# Mutating a minibinder against a Clostridia C_GCAxxG_C_C family protein

Target, a C_GCAxxG_C_C family protein from Clostridia: MGKHEETQEKALNYFNSGYNCCESVVLAVCDQLGVDKELPLKIATPFGSGMSRNGSNCGALNAAFICMGMVKGRKTNEDSRDDSYLPADKVFGKFKEKYGTSCCYDITGINLRDPEEVAKKKDWMHNELCGPLVKQVTQWVMEEINKK

Starting minibinder: GEAELKAYLARVVAQLDAATAENDRQIAAADGGNPRLKKQLQRAGVAAFRERVRLEHQLMDSDDKKKYVDKLEQLAKDFEAQVAQLVGDN

A model of the two together, with the target as the first chain:
Amino acid sequence: MGKHEETQEKALNYFNSGYNCCESVVLAVCDQLGVDKELPLKIATPFGSGMSRNGSNCGALNAAFICMGMVKGRKTNEDSRDDSYLPADKVFGKFKEKYGTSCCYDITGINLRDPEEVAKKKDWMHNELCGPLVKQVTQWVMEEINKK
Amino acid sequence: GEAELKAYLARVVAQLDAATAENDRQIAAADGGNPRLKKQLQRAGVAAFRERVRLEHQLMDSDDKKKYVDKLEQLAKDFEAQVAQLVGDN
Repeated sequence: MGKHEETQEKALNYFNSGYNCCESVVLAVCDQLGVDKELPLKIATPFGSGMSRNGSNCGALNAAFICMGMVKGRKTNEDSRDDSYLPADKVFGKFKEKYGTSCCYDITGINLRDPEEVAKKKDWMHNELCGPLVKQVTQWVMEEINKK
Repeated sequence: GEAELKAYLARVVAQLDAATAENDRQIAAADGGNPRLKKQLQRAGVAAFRERVRLEHQLMDSDDKKKYVDKLEQLAKDFEAQVAQLVGDN
């Protein structure tokens, strides 16, 4: 299994073990990079579930931005923002081209704060939408990280 | 029965996934050489994705499950045909 496919499977495994979509991508990328996961995991938590169940920006896409920050973020305000903005924007663009939106609620149609709807549809959302989404975003992140 | 419907849905999901994979392949093939075709295929893919999500909600919310699996199958056929037509028109 190539490193690319291994990282996608790690992200899906984290997601299937109870991590949210943002945490799952961040953890898998940390594993691939050989970096400590403790702080990145804590940072990632509230960006999952469409940002704390608001149905806002997709948690997997938020994870892509966290990962670009970890690898390419500025050390001081005198460094260029573009080192992280450009690869992050490529992932954002690919996401929009494939799904038409960055918004969790627009993608899933599920109000994550409605317990009846979640109970009824969570397995579908997990297996048919968010799992594939976690894998896809992980792929795009690894492609950008491995450039240069 | 329930088992037959589940098997039917699984086949339709596989068909939708294959149509999406073919559309993605054609987007990649059009990249750099045919920006109009690439854009048309991207729009078709987003539309098919959104309609699939809409129909799957209706499937989950309806007592008439077969009706919406039938609609998902028709979406797969229509999307396949749309991709083929776009590619053929260049």

Every structure described here, like every gain, loss or lack of change in affinity, is a computational estimate and not a measurement.

## Lys98 and the surroundings of Trp124

Step 1. What does D24A, in the binder's first helix, do to the starting design?

Prediction: Computed affinity is essentially unchanged. Asp24 forms a salt bridge with the target's Lys98, whereas alanine makes no lasting contact, so the bridge appears dispensable. The starting design remains the parent sequence, the best so far and the basis for the next mutation.

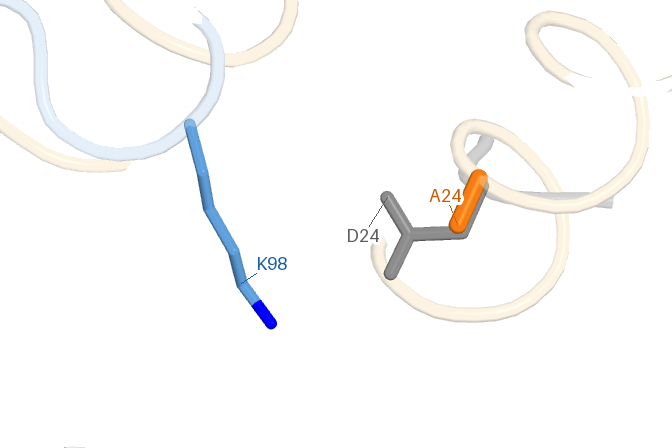
D24A beside the target's Lys98, with the old side chain in gray, the new one in orange and the target in blue. Dashes in these pictures mark polar contacts in a single prediction; the description keeps to bonds found in a majority of the models.

Step 2. How does the binder fare with H57M and M60L in its second helix?

Prediction: It is expected to be a far weaker binder, and no reliable bound arrangement emerges. In the parent, His57 hydrogen-bonds to the target's Thr108 backbone and Lys121 while nestling against Gly109, Ile110, Lys121 and Trp124. Met60 also rests on Lys121 and Trp124. Methionine cannot reproduce the histidine ring's hydrogen bonding, a plausible cause, although Leu60 may contribute.

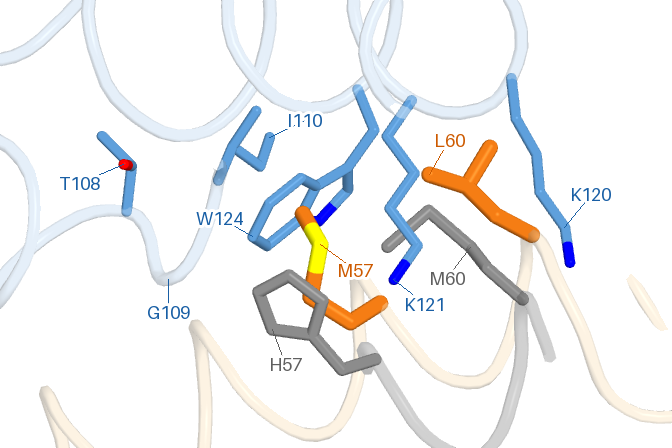
H57M and M60L overlaid on the parent's pose, near target residues Thr108, Gly109, Ile110, Lys121 and Trp124.

Step 3. What follows from E56L with H57V, on the same helix?

Prediction: Predicted affinity decreases sharply, leaving the binder's position uncertain. The parent's Glu56 lies against the target's Trp124 and hydrogen-bonds to it. Both replacements are nonpolar, so neither side chain can supply its predecessor's hydrogen bonds, but their separate costs are unknown.

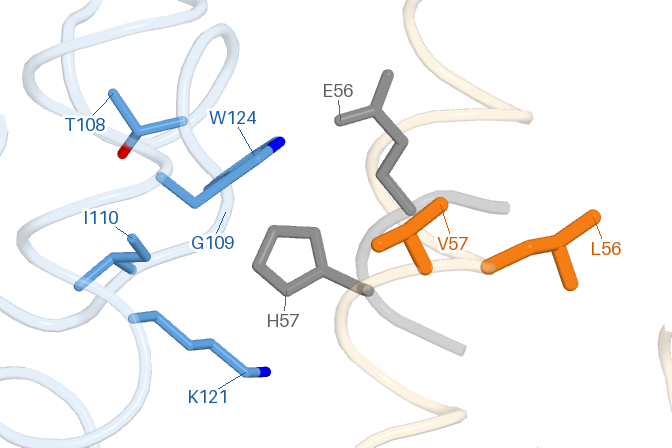
E56L and H57V overlaid on the parent's pose, with the target's Thr108, Lys121 and Trp124.

Step 4. What is the effect of V46S, R50E, H57N and M60E along the second helix?

Prediction: A much weaker binder is expected, with no dependable model of the complex. Val46 normally covers the target's Tyr99 and Gly100, and Arg50 grazes Tyr99, Thr101 and Asp106. The mutations remove nonpolar surface, add negative charge and replace the His57 ring all at once, so none can be singled out.

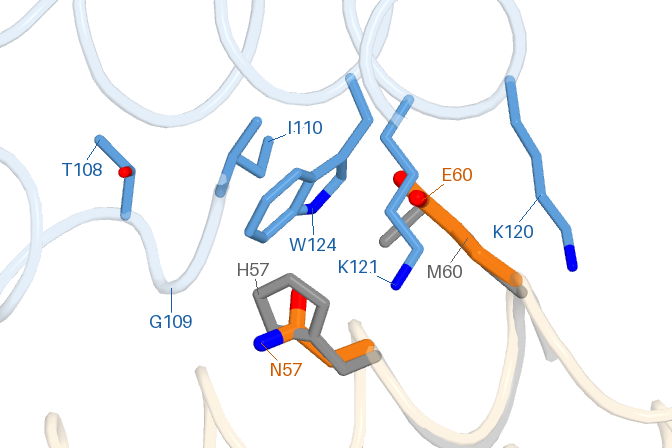
H57N and M60E overlaid on the parent's pose, near the target's Thr108, Lys120, Lys121 and Trp124.

## Between Tyr99 and Glu128

Step 5. What does R50E do by itself?

Prediction: Predicted affinity decreases steeply, and the binder has no well-defined placement. Arg50's light contacts do little to explain this. One possibility is that the new carboxylate is repelled by the target's nearby Asp106.

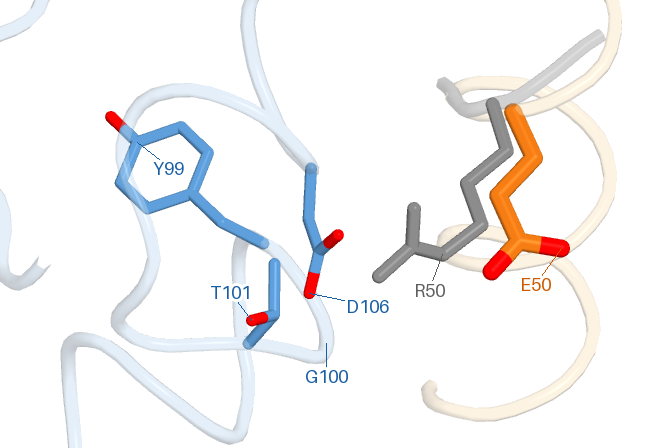
R50E overlaid on the parent's pose, beside the target's Tyr99, Gly100, Thr101 and Asp106.

Step 6. What happens with D17R in the first helix?

Prediction: Predicted affinity increases. Asp17 has no steady partner, but the longer, positive arginine forms a salt bridge with the target's Glu128. The binder's Arg52 also gains a hydrogen bond to the Glu128 backbone, and its Val53 settles against Leu129. Complementing the target's charge seems to draw this region together. The variant becomes the parent sequence.

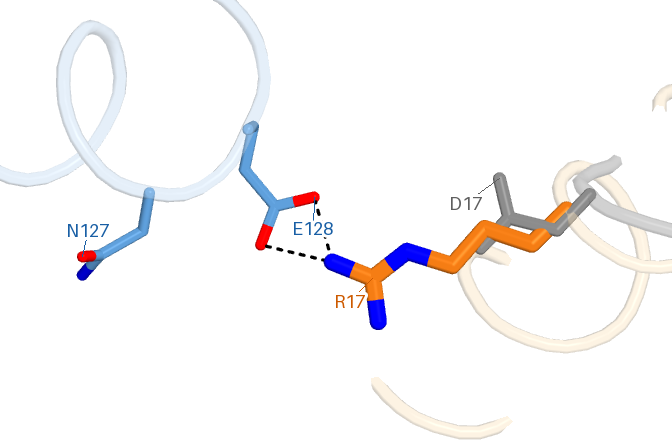
D17R with the target's Asn127 and Glu128.

Step 7. How do R50N and M60F, in the second helix, compare with this parent?

Prediction: The pair is expected to make a much weaker binder. Asn50 merely brushes the target's Tyr99. Phe60 lies against Lys120, Lys121 and Trp124 but lacks the backbone hydrogen bond that Met60 makes to Lys120 in this parent. The recently gained Arg52 and Val53 contacts vanish too. The rigid ring may shift the helix, though its effect is not separated from that of Asn50.

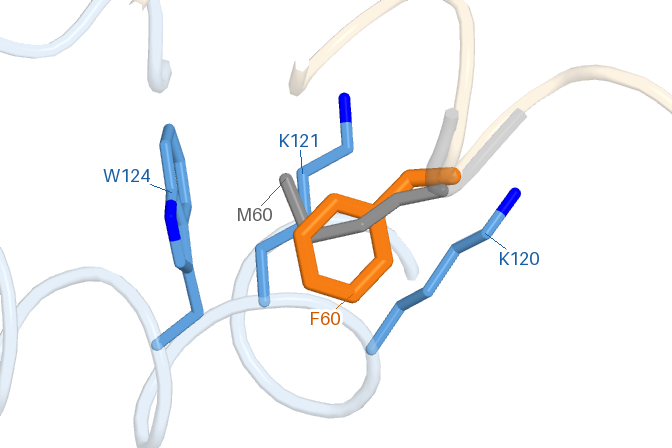
M60F with the target's Lys120, Lys121 and Trp124.

Step 8. What comes of D24E in the first helix and D61Q in the second?

Prediction: There is a large decrease in predicted affinity. Asp24's salt bridge with the target's Lys98 and Asp61's bridges with Lys120 and Lys121 all fade to glancing contacts, and Arg52 loses its hydrogen bond. Since step 1 suggests that the Lys98 bridge is expendable, neutralizing position 61 is the likelier cause, though this remains an inference.

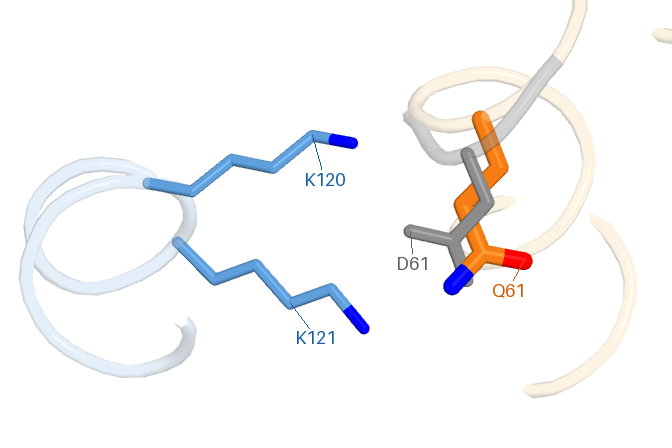
D61Q with the target's Lys120 and Lys121.

Step 9. Where do V13E and D24E in the first helix, plus F49Y and V53L in the second, leave the design?

Prediction: They leave it a weaker binder in the calculations. Phe49 sits against the target's Tyr99, Ile107 and Leu129; tyrosine keeps only Ile107, adding a hydrogen bond to its backbone. Leu53 trades Leu129 for Thr108 and Trp124. Glu13 loses valine's faint contact with Glu128, and the Lys98 bridge and Arg52 hydrogen bond disappear. The new contacts apparently do not repay the combined losses.

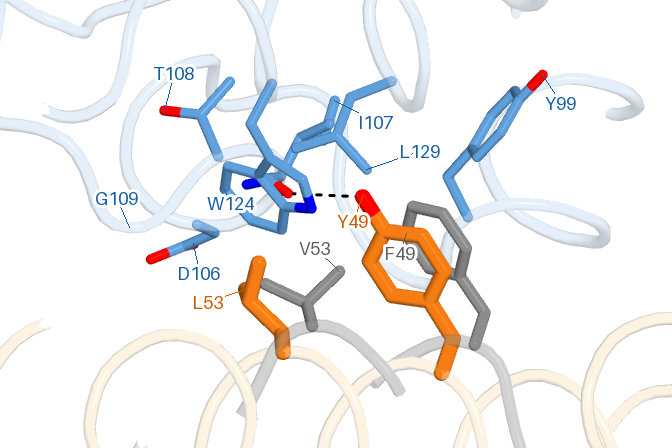
F49Y and V53L among the target's Tyr99, Ile107, Thr108, Trp124 and Leu129.

## The target helix bearing Lys121, Trp124 and Glu128

Step 10. What does the single second-helix mutation M60D do?

Prediction: Predicted affinity decreases greatly, and no credible complex is found. An acid might seem suited to the target's neighboring lysines, but Met60 lies against Lys121 and the Trp124 ring. Short, charged aspartate probably cannot replace that nonpolar cover and would be costly to bury.

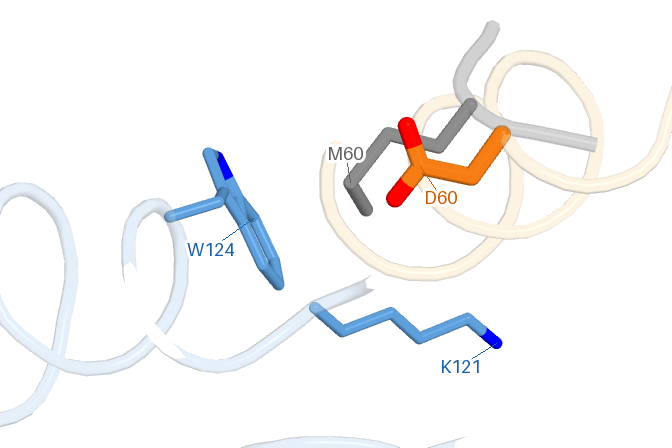
M60D overlaid on the parent's pose, beside the target's Lys121 and Trp124.

Step 11. What results from V13R and T20E in the first helix, with A84E and L86I in the third?

Prediction: This variant is expected to be a stronger binder. Val13 scarcely reaches the target's Glu128, whereas Arg13 lies against it, although Arg52's hydrogen bond there is lost. Positions 20, 84 and 86 have no steady target contact before or after. More positive charge near Glu128 is a reasonable explanation, but the other mutations could act through the binder's fold. All four pass into the parent sequence.

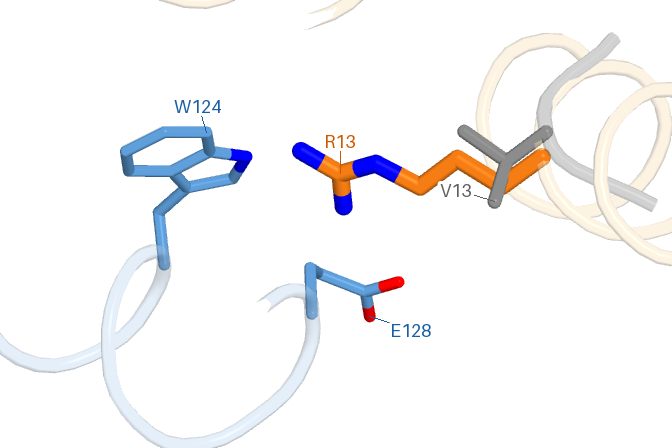
V13R with the target's Trp124 and Glu128.

Step 12. How does the second helix respond to F49M and H57K?

Prediction: The computed affinity decreases markedly. Met49 keeps the target's Tyr99 but not Ile107 or Leu129, and the binder's Val46 slips off Tyr99. Lys57 touches Gly109 and hydrogen-bonds to its backbone, yet gives up histidine's other contacts and puts a positive charge near Lys121, where repulsion is likely. A new salt bridge from Arg52 to Glu128 does not make up the difference.

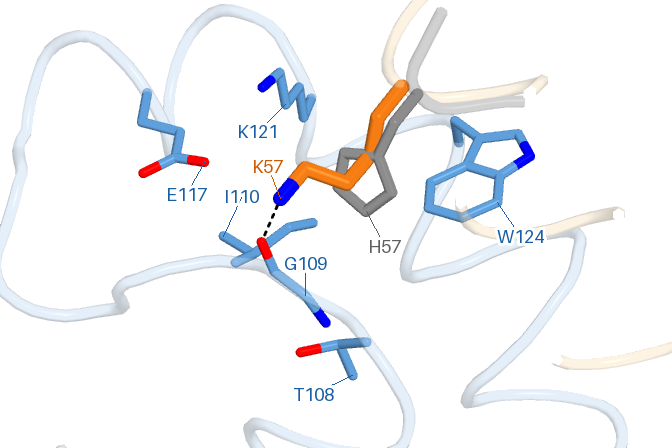
H57K among the target's Thr108, Gly109, Ile110, Glu117, Lys121 and Trp124.

Step 13. What about R52D, V53T, E56D and D61N, all in the second helix?

Prediction: Expect a far weaker binder, whose bound position cannot be established. Asp52 places an acid where arginine skirts the target's Glu128, and Thr53 adds a hydroxyl where valine meets Leu129. Asp56 shortens the side chain facing Trp124, while Asn61 removes the charge paired with Lys120 and Lys121. Any of these could contribute.

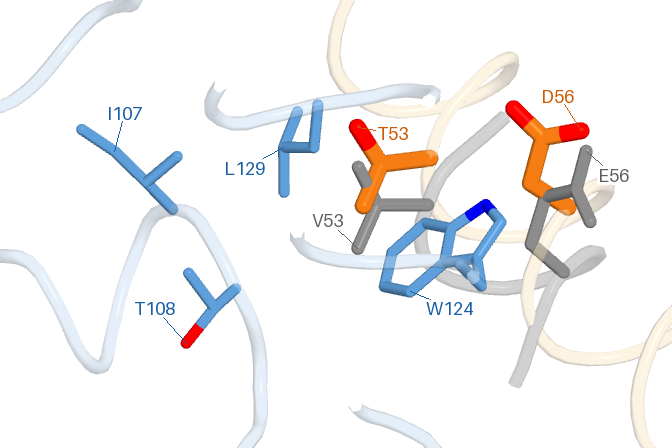
V53T and E56D overlaid on the parent's pose, near the target's Ile107, Thr108, Trp124 and Leu129.

## The Tyr99 and Trp124 patches

Step 14. What do V46L, F49R, R50Q and R52K do to the second helix's binding?

Prediction: Predicted affinity holds about level. Leu46 covers the target's Tyr99 and Gly100 as valine does, and Lys52, like arginine, only skims Glu128 and Leu129. Arg49 keeps Tyr99 but loses Ile107 and Leu129 and approaches the like-charged Lys98. Gln50 drops the hydrogen bond that Arg50 makes to the Gly100 backbone in this parent, and Gln42 lies less closely on Glu97. This region seems fairly tolerant, though gains and losses may cancel. The parent sequence stays.

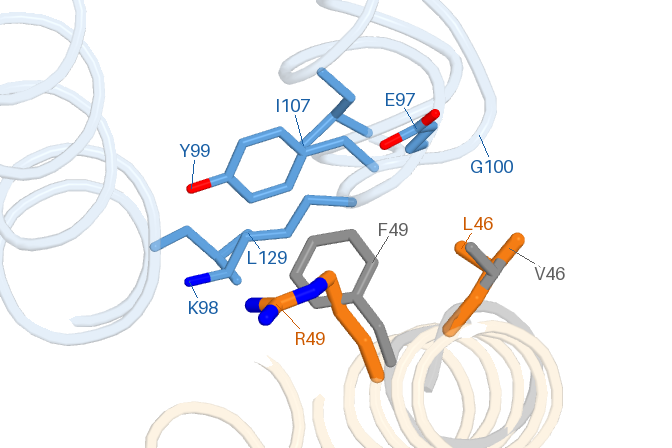
V46L and F49R near the target's Glu97, Lys98, Tyr99, Gly100, Ile107 and Leu129.

Step 15. What is the outcome of F49M paired with M60I?

Prediction: There is no appreciable change in predicted affinity, and the parent is retained. Met49 again touches only the target's Tyr99, and Arg50's hydrogen bond is lost. Ile60 preserves methionine's contacts with Lys121 and Trp124 and adds Lys120, so another aliphatic side chain can evidently serve here. Tolerance of F49M also points to H57K as the main cost in step 12.

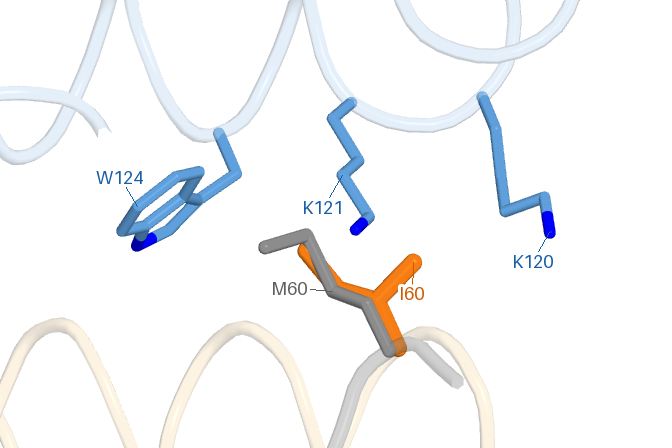
M60I with the target's Lys120, Lys121 and Trp124.

Step 16. How does the binder do with F49M, E56I, H57I and D61Y?

Prediction: A large decrease in affinity is predicted, with no trustworthy pose. Isoleucine side chains cannot form the hydrogen bonds of Glu56 or His57, and tyrosine lacks the charge that pairs Asp61 with the target's Lys120 and Lys121. Added hydrophobic bulk seems a poor substitute for these polar contacts, though individual effects are unresolved.

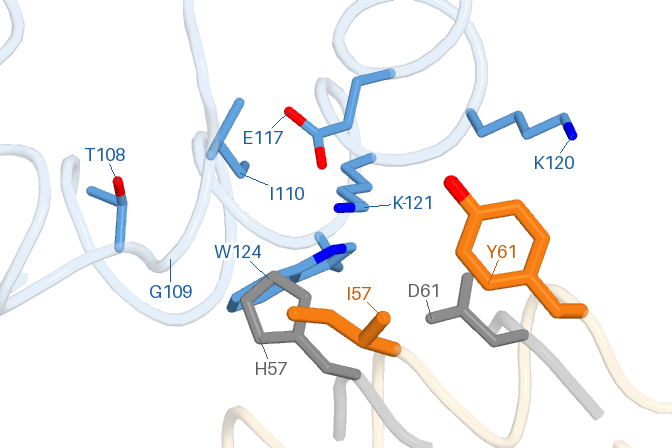
H57I and D61Y overlaid on the parent's pose, near the target's Thr108, Lys120, Lys121 and Trp124.

Step 17. What happens when the second helix carries F49I and E56A?

Prediction: A stronger binder is expected. Ile49 retains the target's Tyr99 while releasing Ile107 and Leu129. Ala56 still touches Trp124, without glutamate's hydrogen bond, and Arg52 regains its bond to the Glu128 backbone. The contacts do not readily explain the gain; smaller side chains, or one less acid near Glu128, may let the helix seat better. Both mutations enter the parent sequence, with the credit undivided.

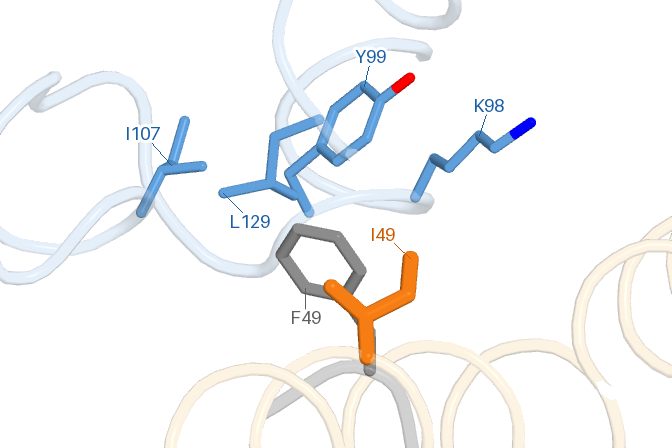
F49I with the target's Lys98, Tyr99, Ile107 and Leu129.

Step 18. What does H57S do on its own?

Prediction: Predicted affinity decreases substantially. Serine still hydrogen-bonds to the target's Lys121 but loses the Thr108 backbone bond and all of the ring's close packing. The binder's Val53 picks up Thr108, while Arg52 loses its hydrogen bond. This isolated mutation suggests that the site needs histidine's shape as well as its polarity.

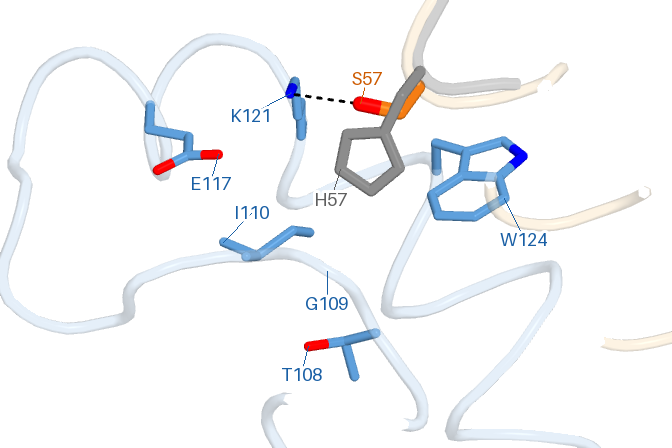
H57S among the target's Thr108, Gly109, Ile110, Glu117, Lys121 and Trp124.

## What the target asks of a binder

The best design comes from step 17 and carries V13R, D17R, T20E, F49I, E56A, A84E and L86I. Its interface is modelled with confidence, and it is expected to be a far stronger binder than the starting design.

Final sequence: GEAELKAYLARVRAQLRAAEAENDRQIAAADGGNPRLKKQLQRAGVAAIRERVRLAHQLMDSDDKKKYVDKLEQLAKDFEAQVEQIVGDN

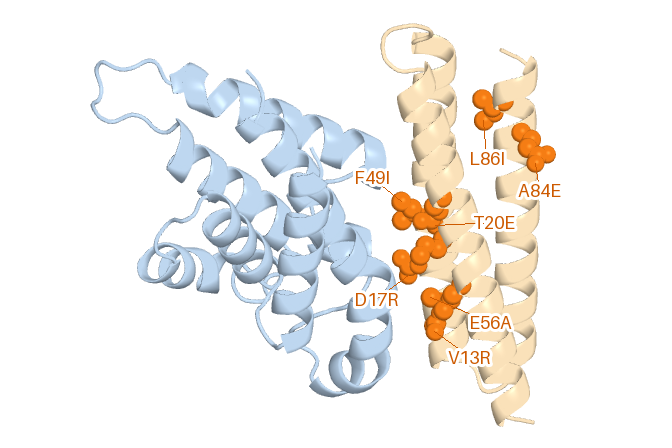
The final complex, with the target in pale blue, the binder in pale orange and the side chains that differ from the start as orange spheres.

The predictions favor histidine at binder position 57, where it fits against the target's Gly109–Ile110 loop and Trp124 while hydrogen-bonding to Thr108 and Lys121. Every variant that replaces it is computed to bind far more weakly. Next to it, they favor methionine or isoleucine at 60 to cover Lys121 and Trp124, and aspartate at 61 to pair with Lys120 and Lys121, although position 61 is never varied alone.

The target's Glu128 suits positive partners: arginine at binder position 17 and probably at 13. The best design also has nonpolar side chains at 46 and 49 over Tyr99, valine at 53 against Trp124 and Leu129, and alanine at 56. Neither an aromatic ring at 49, a side-chain hydrogen bond from 56 nor the Asp24 salt bridge appears necessary.

The predictions argue against glutamate at 50, aspartate at 60 and any loss of His57, and more tentatively against removing the charge at 61.